The target was a virion structural protein, possibly a single domain of it, and the starting design was a 67-residue minibinder.

Target sequence: MANTFKIKSNDAMPTSAGTFQTLYTVQASTTTVVLGLILCNVHSSAVTASVKMSSNTVDTETNVDTLVVKDVSIPAGSSLEVLSGSKLVLQTTDLLKIDCSVSAKIDATLSIMEIT

Starting design: SDYPKEEVERRSDLRFSLRAGGKTFELFIDTKSRRMYLREKGEDLFYEFDLSEGSWVFVRGKRIEFR

Here is the predicted structure of the unmutated complex.
Amino acid sequence: MANTFKIKSNDAMPTSAGTFQTLYTVQASTTTVVLGLILCNVHSSAVTASVKMSSNTVDTETNVDTLVVKDVSIPAGSSLEVLSGSKLVLQTTDLLKIDCSVSAKIDATLSIMEIT
Amino acid sequence: SDYPKEEVERRSDLRFSLRAGGKTFELFIDTKSRRMYLREKGEDLFYEFDLSEGSWVFVRGKRIEFR
Repeated sequence: MANTFKIKSNDAMPTSAGTFQTLYTVQASTTTVVLGLILCNVHSSAVTASVKMSSNTVDTETNVDTLVVKDVSIPAGSSLEVLSGSKLVLQTTDLLKIDCSVSAKIDATLSIMEIT
Repeated sequence: SDYPKEEVERRSDLRFSLRAGGKTFELFIDTKSRRMYLREKGEDLFYEFDLSEGSWVFVRGKRIEFR
């Protein structure tokens, strides 16, 4: 069993309200603990954002998409720590997705631990 | 971390199996002490995560809240 700590950064996420874009996909034979997610609003006015988990579980359990936050307002030039010490435990092929109200105005920084 | 398997299992009140292809991972949660422990099934050691008062863990579509 091996672990890797990673930071994944995407700038200017090209998404719009209701249209989720994938920030992170869990690799094969991997369990990922999401340690933190920071959304920075680089726009000159407030931008709303949502964070969703989508499961593509390879076993028999049926999952639905689960929102972590929905349409949270981030003031201009401000950042949001989405999890604030809470954790997400994701399985192989699970997706972490975001949307935002203004395309290309959210920078996302994801801190994870991958266990293989 | 360095907790023995039997102690983690005894302390934890929630347990999840997380399957990933040919691997099974085990997540143990001790809601009283606000800790979770993660390993691949069959390993002797766990990775330990501390959780804050008022935080939560999402796992398998469930939100586990900690007071």

All structures and outcomes described here came from prediction, and no affinity was measured.

The binder lay against a largely β-stranded surface. Its fifth strand paired with a target strand through backbone hydrogen bonds, from W56 to target K87 and from F58 to target K87 and V89. Binder strands 3 and 4 covered a mostly hydrophobic patch around target V33, L35, M113 and I115, while strands 1 and 2 reached target S29, T30, T31 and Q91. Each mutant was made from, and compared with, the best design at that point, called the template.

## Mutant 1: G22D, K23H, E40K

In the binder, loop residue G22 had no stable target contact, K23 in strand 2 rested against target S29, and E40 in strand 3 against target M1. The modelled interaction became stronger, and this mutant became the template. D22 remained free and H23 stayed on S29. K40 added a hydrogen bond to the backbone of target T116, and binder R60 gained a salt bridge with target D59. Lysine may suit the end of the target chain better than glutamate, but the three substitutions were not separated.

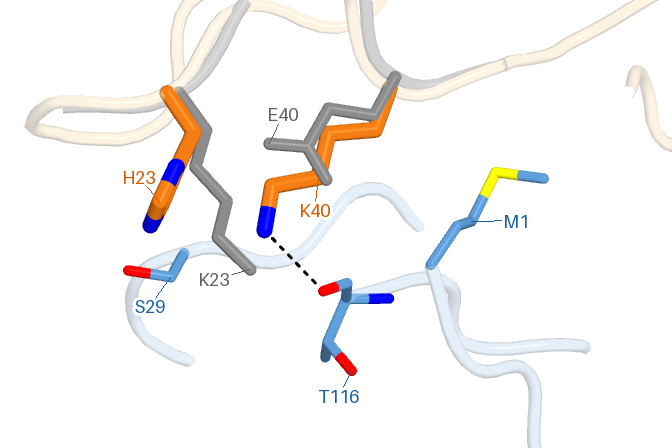
K23H and E40K with target M1, S29 and T116, showing old side chains in gray, new ones in orange and target residues in blue. The close-ups each come from a single predicted structure, whose polar contacts are dashed; the text goes by what most predictions agree on, which may be fewer bonds.

## Mutant 2: Y47F, F58M

Y47 in strand 4 contacted target N3, M113 and I115, and F58 in strand 5 lay against target M53, T66 and L88. The mutant scored below the template. F47 kept the tyrosine's contacts, whereas M58 preserved the strand pairing but lost T66. Flexible methionine may fill this site less well than a ring, although Y47F could also have contributed.

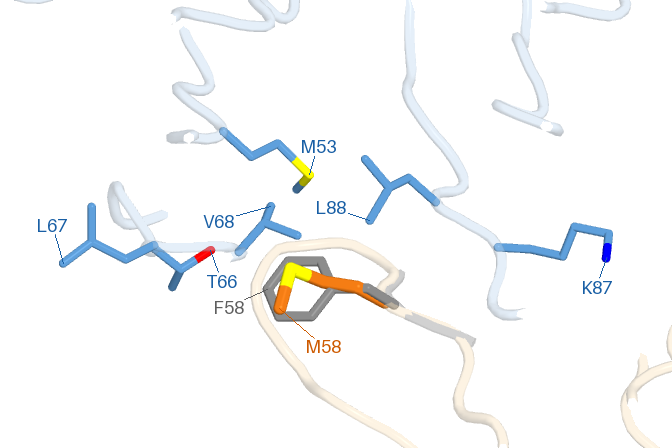
F58M with target M53, T66, V68, K87 and L88.

## Mutant 3: R39Q, R60L

R39 in strand 3 only grazed target M1, while loop residue R60 formed salt bridges with target D59 and E61. Predicted binding was much weaker. Q39 made no lasting contact, and L60 merely brushed target Q91. Leucine cannot pair with an acidic loop, a plausible cost, though both substitutions removed a positive charge.

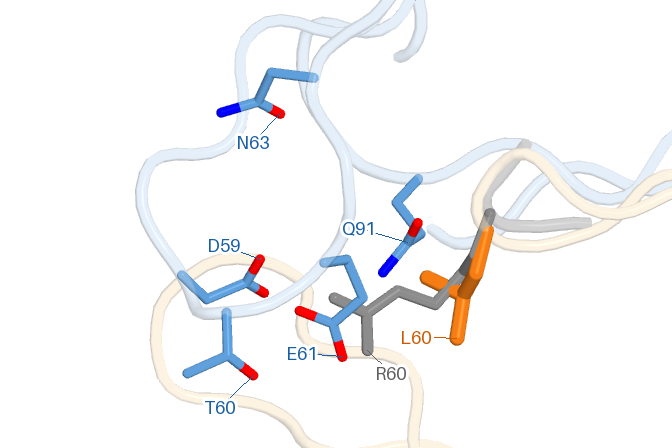
R60L with target D59, T60, E61 and Q91.

## Mutant 4: A20L

A20 in strand 1 sat against target S29. Leucine here underperformed by a wide margin in silico. It reached target T30 as well, but binder R19 lost its backbone hydrogen bond to target Q91, and binder H23 and L27 lost their contacts with target S29 and V89. The bulkier side chain probably displaced its neighbours from this polar corner.

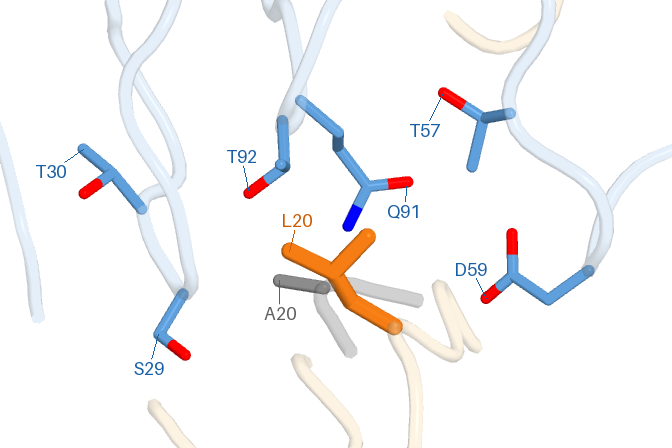
A20L with target S29, T30, Q91 and T92.

## Mutant 5: L38I, R60N

L38 in strand 3 touched target T31 and I115, and R60 paired with the target's acidic D59 and E61. The modelled interaction weakened. I38 retained only I115, while N60 traded the salt bridges for contact with target T60 and a hydrogen bond to target Q91. Binder L27 and M36 also lost packing. Either the lost charge or the altered branching could have been responsible.

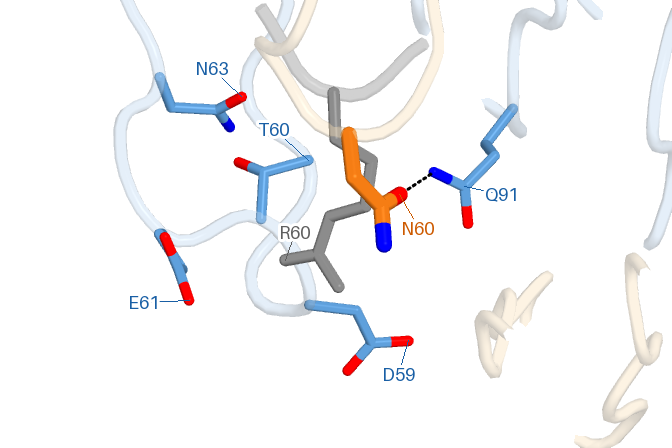
R60N with target D59, T60, E61 and Q91.

## Mutant 6: Y47T, F49Q

Both aromatics lay in strand 4, with Y47 on target N3, M113 and I115, and F49 on target V33, L35 and M113. This mutant scored far below the template and could not be placed reliably on the target. Two smaller, polar side chains presumably left the hydrophobic patch poorly covered.

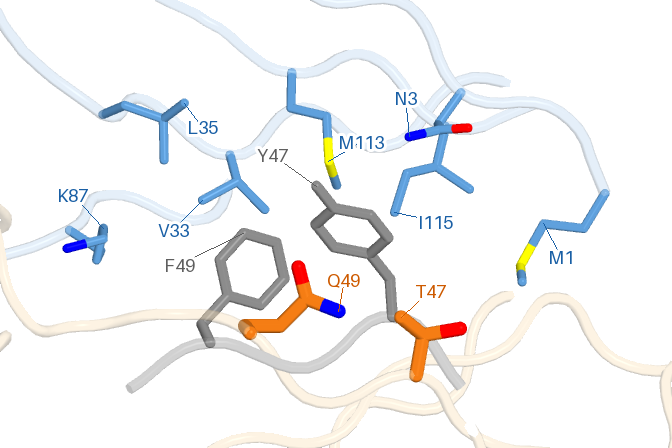
Y47T and F49Q overlaid on the template's pose, with target N3, V33, L35, M113 and I115.

## Mutant 7: A20S

The methyl group of A20 in strand 1 contacted target S29. The serine mutant outperformed the template in silico and replaced it. S20 formed hydrogen bonds with target T31 and the backbone of target T30, and binder H23 gained one with the backbone of S29. Binder R60 exchanged its salt bridge with target D59 for a bond to that residue's backbone. A small hydroxyl-bearing side chain apparently suited the corner that leucine had crowded.

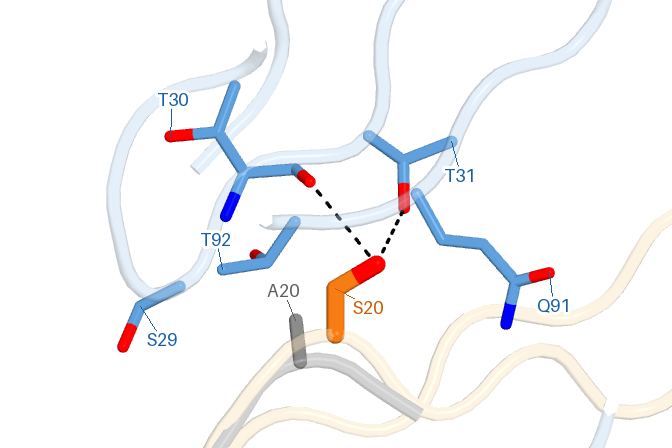
A20S with target S29, T30 and T31.

## Mutant 8: F58K

F58, in the paired strand, now lay among target M53, T66, L88 and L90. With lysine, predicted binding was far weaker and no dependable complex emerged. Removing the ring and bringing a charge into this mostly nonpolar site were both likely to be costly.

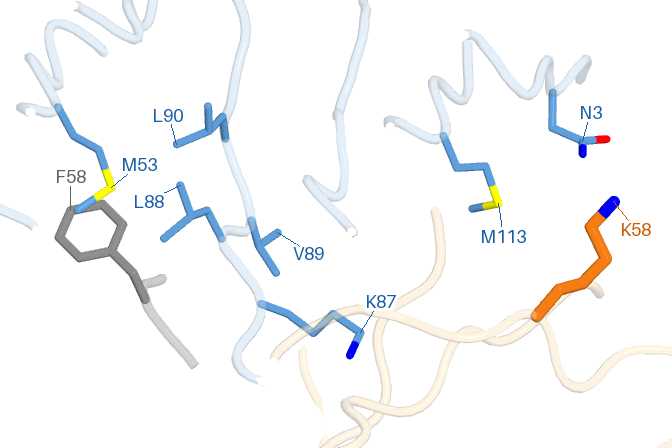
F58K overlaid on the template's pose, with target M53, L88, V89 and L90.

## Mutant 9: L18G, L51A

L18 in strand 1 rested on target Q91, and loop residue L51 lightly touched target G85 and K87. The pair underperformed severely in silico, leaving the binder's position uncertain. Both substitutions removed hydrophobic bulk, and this mutant alone could not show which loss mattered.

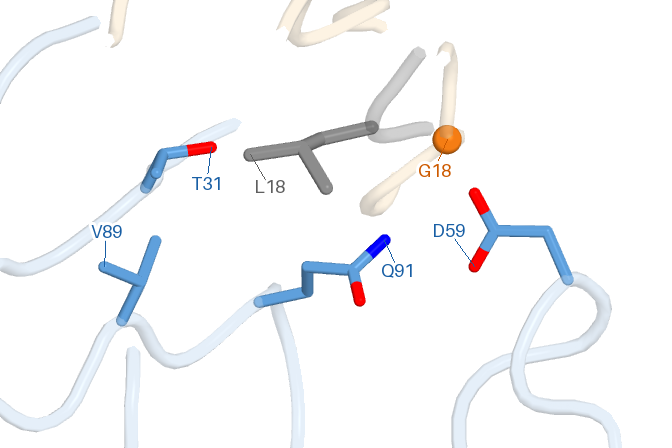
L18G overlaid on the template's pose, with target T31, D59, V89 and Q91.

## Mutant 10: L18G, Y47L, F58L

L18 contacted target Q91. Y47 touched target M1, M113 and I115 and hydrogen-bonded to target N3, while F58 covered target M53, T66, L88 and L90. The modelled interaction became much weaker. G18 scarcely reached Q91, L47 lost M113 and the hydrogen bond, and L58 lost T66 and L90 despite intact strand pairing. Binder S20 also lost its bond to target T31. With packing reduced at three sites, the cause remained open.

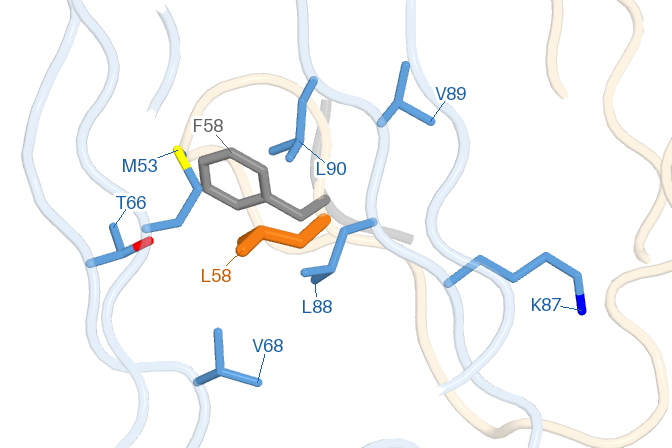
F58L with target M53, T66, L88 and L90.

## Mutant 11: Y47L, D50P

In strand 4, Y47 lay against target M1, N3, M113 and I115, while D50 made marginal contact with target K87. Predicted binding was essentially unchanged, and the template was kept. L47 again gave up M113 and the hydrogen bond to N3, and the backbone of P50 bonded to K87. Leucine seemed an adequate cover for this part of the patch, unless the proline offset a loss.

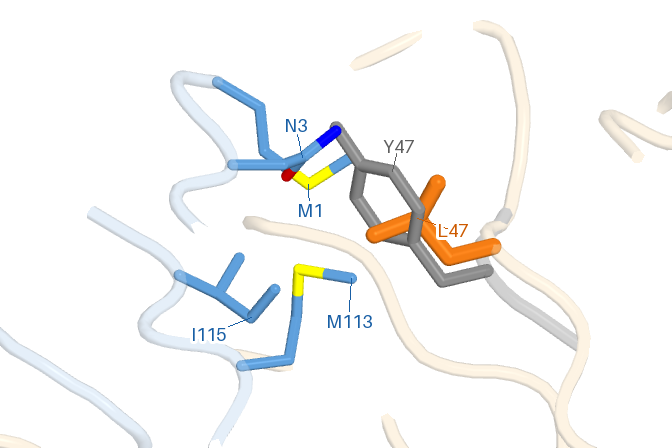
Y47L with target M1, N3, M113 and I115.

## Mutant 12: R19Q, L27R

R19 in strand 1 made backbone hydrogen bonds with target D59 and Q91, and L27 in strand 2 skimmed target V89. The mutant scored far below the template, with no trustworthy placement. Arginine beside the nonpolar V89 may have been unfavorable, as may the loss of charge near D59.

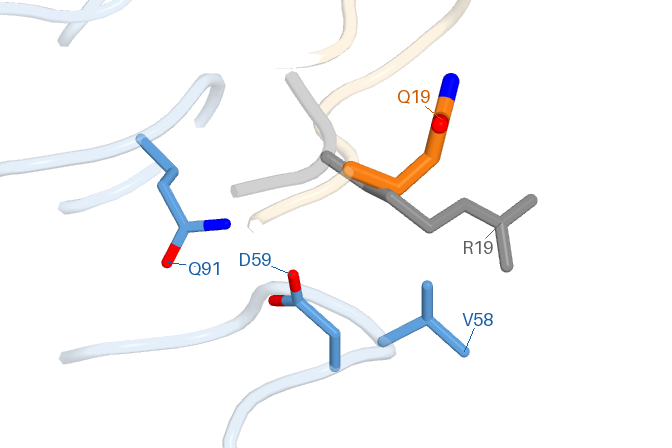
R19Q overlaid on the template's pose, with target V58, D59 and Q91.

## Mutant 13: L18G, Y47L

L18 still rested on target Q91, and Y47 on target M1, N3, M113 and I115. Predicted binding was stronger, and this mutant became the template. G18 only grazed target D59 and Q91, and L47 retained N3 and I115. Nearby, binder S20 settled against target T31, H23 moved onto target T30, and D22 gained a backbone hydrogen bond to target S29. Removing the leucine at position 18 may have let this edge reseat, although neither substitution was tested alone. Mutant 10 differed only by F58L, which implicated that substitution in its large predicted loss.

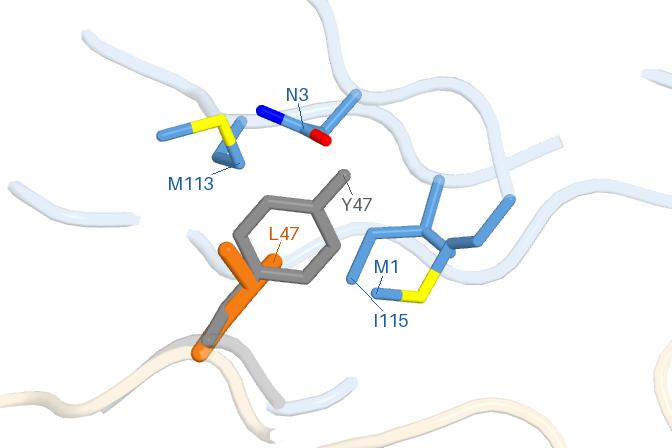
Y47L with target M1, N3, M113 and I115.

## Mutant 14: L51A, F58L

L51 now lay against target K87, and F58 remained on target M53, T66, L88 and L90. The modelled interaction weakened sharply, and no reliable binding arrangement was found. This agreed with a need for the ring at position 58, but L51A could have added to the loss.

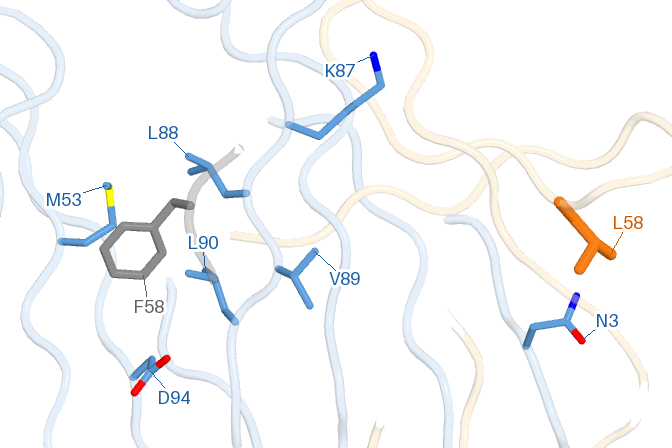
F58L overlaid on the template's pose, with target M53, L88, V89 and L90.

## Mutant 15: L51A

Here the loop leucine resting on target K87 was shortened on its own. The mutant fell far short of the template in silico. A51 had no persistent target contact, binder F58 lost target L90, and binder D22 lost its backbone bond to target S29. Leucine probably covered the aliphatic stem of K87 and supported the loop leading into the paired strand. Its removal could also account for mutant 9.

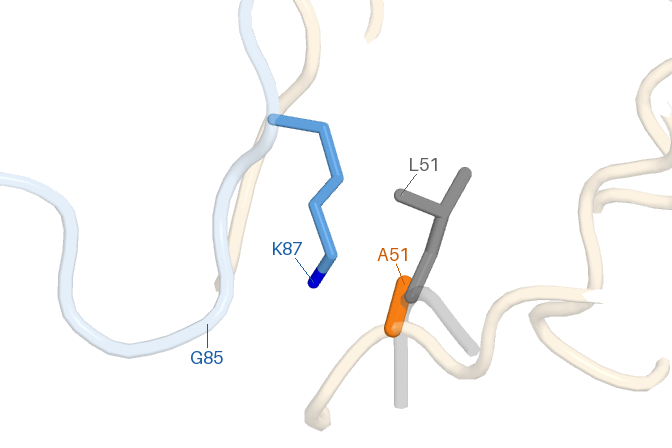
L51A with target G85 and K87.

## Mutant 16: W56T

W56 in strand 5 spanned target V68, L83, S86 and L88, with hydrogen bonds to target S86 and K87. Threonine scored below the template. T56 kept the backbone bonds but lost all the packing and the side-chain bond to S86. The indole evidently added to the interface, while the surviving strand pairing may have limited the loss.

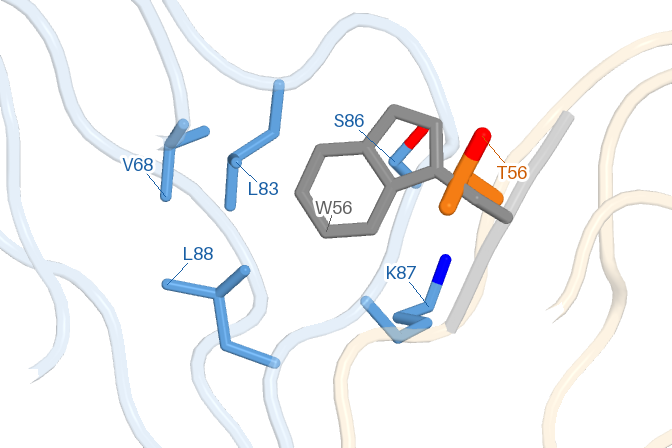
W56T with target V68, L83, S86, K87 and L88.

## Mutant 17: M36A

M36 in strand 3 lay across target K87 and V89. Predicted binding was much weaker with alanine, and the binder's placement became uncertain. Methionine likely filled the space beside the paired strands, which a methyl group could not do.

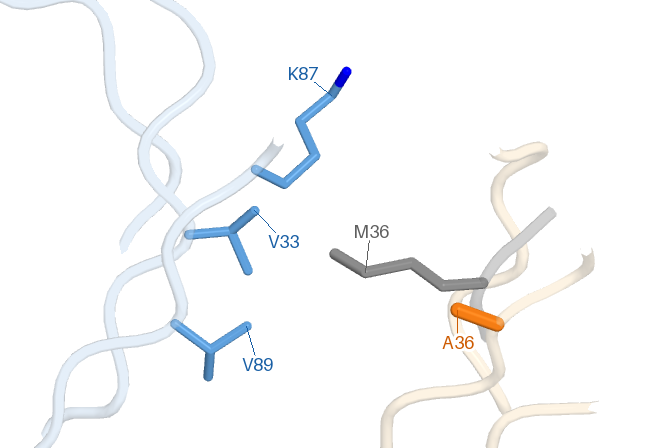
M36A with target V33, K87 and V89.

## Mutant 18: R34P, L51A, F58L

R34 in strand 3 had no regular target contact. L51 touched target K87, and F58 occupied the site around target M53 and L88. The combination underperformed heavily in silico and gave no credible complex. Proline can disrupt a strand, but L51A and F58L had already produced a similar result without it.

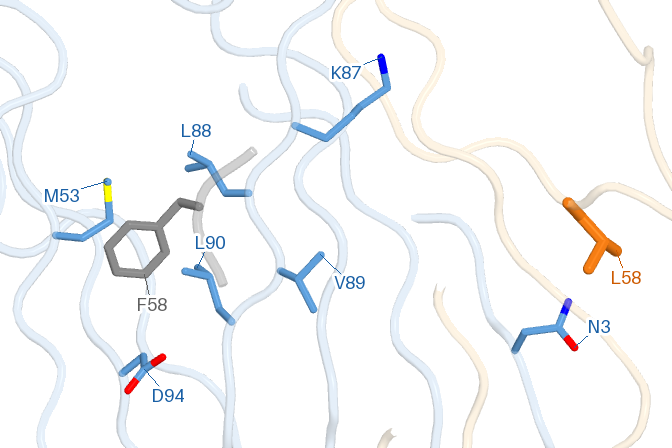
F58L overlaid on the template's pose, with target M53, K87, L88 and L90.

## Mutant 19: L14G

L14 in strand 1 made no sustained contact with the target. With glycine, the modelled interaction became far weaker. G14 also stayed clear of the target, and the modest shifts around target S29 and Q91 did not explain the result. The leucine may have stabilized the binder's own fold.

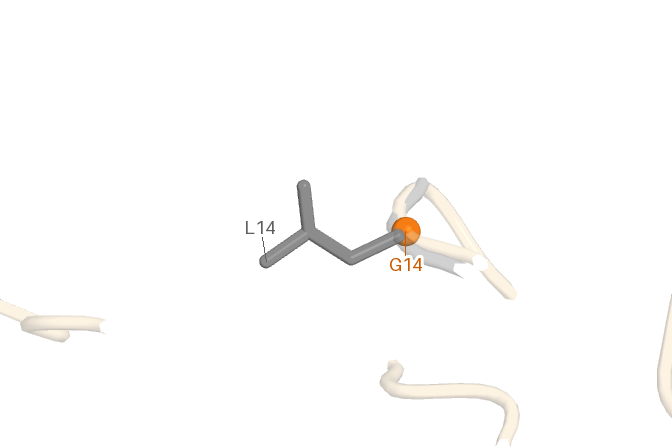
L14G, with no target residue near enough to be drawn.

## Final design and target preferences

Mutant 13 was the best design. It carried L18G, A20S, G22D, K23H, E40K and Y47L, scored far above the start and had a confidently predicted interface.

Final sequence: SDYPKEEVERRSDLRFSGRSGDHTFELFIDTKSRRMYLRKKGEDLFLEFDLSEGSWVFVRGKRIEFR

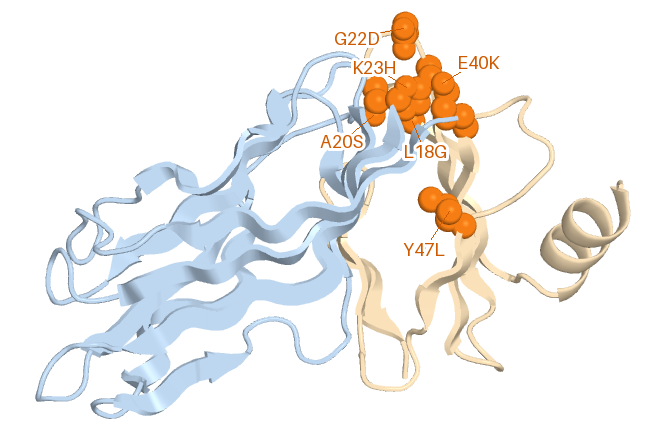
The final complex, with the target in pale blue, the binder in pale orange and side chains that differ from the start as orange spheres.

The predictions favored a binder strand paired with target K87 and V89 and carrying large aromatics: F58 against target M53, T66, L88 and L90, and W56 against target V68 and L83. Sizeable hydrophobic side chains at binder positions 36 and 51 were favored around target K87. The patch at target V33, L35 and I115 appeared to need nonpolar cover, supplied by binder F49, L38 and L47, and position 47 did not have to be aromatic.

At the rim, the predictions preferred a small hydrogen-bonding serine at binder position 20, beside target T30 and T31. Binder D22 and H23 in that corner, K40 near target T116 and R60 near target D59 also fitted, though none was tested alone. The predictions argued against bulk at position 20, a charged or smaller side chain at 58, and truncation of W56, M36, L51 or even the non-contacting L14.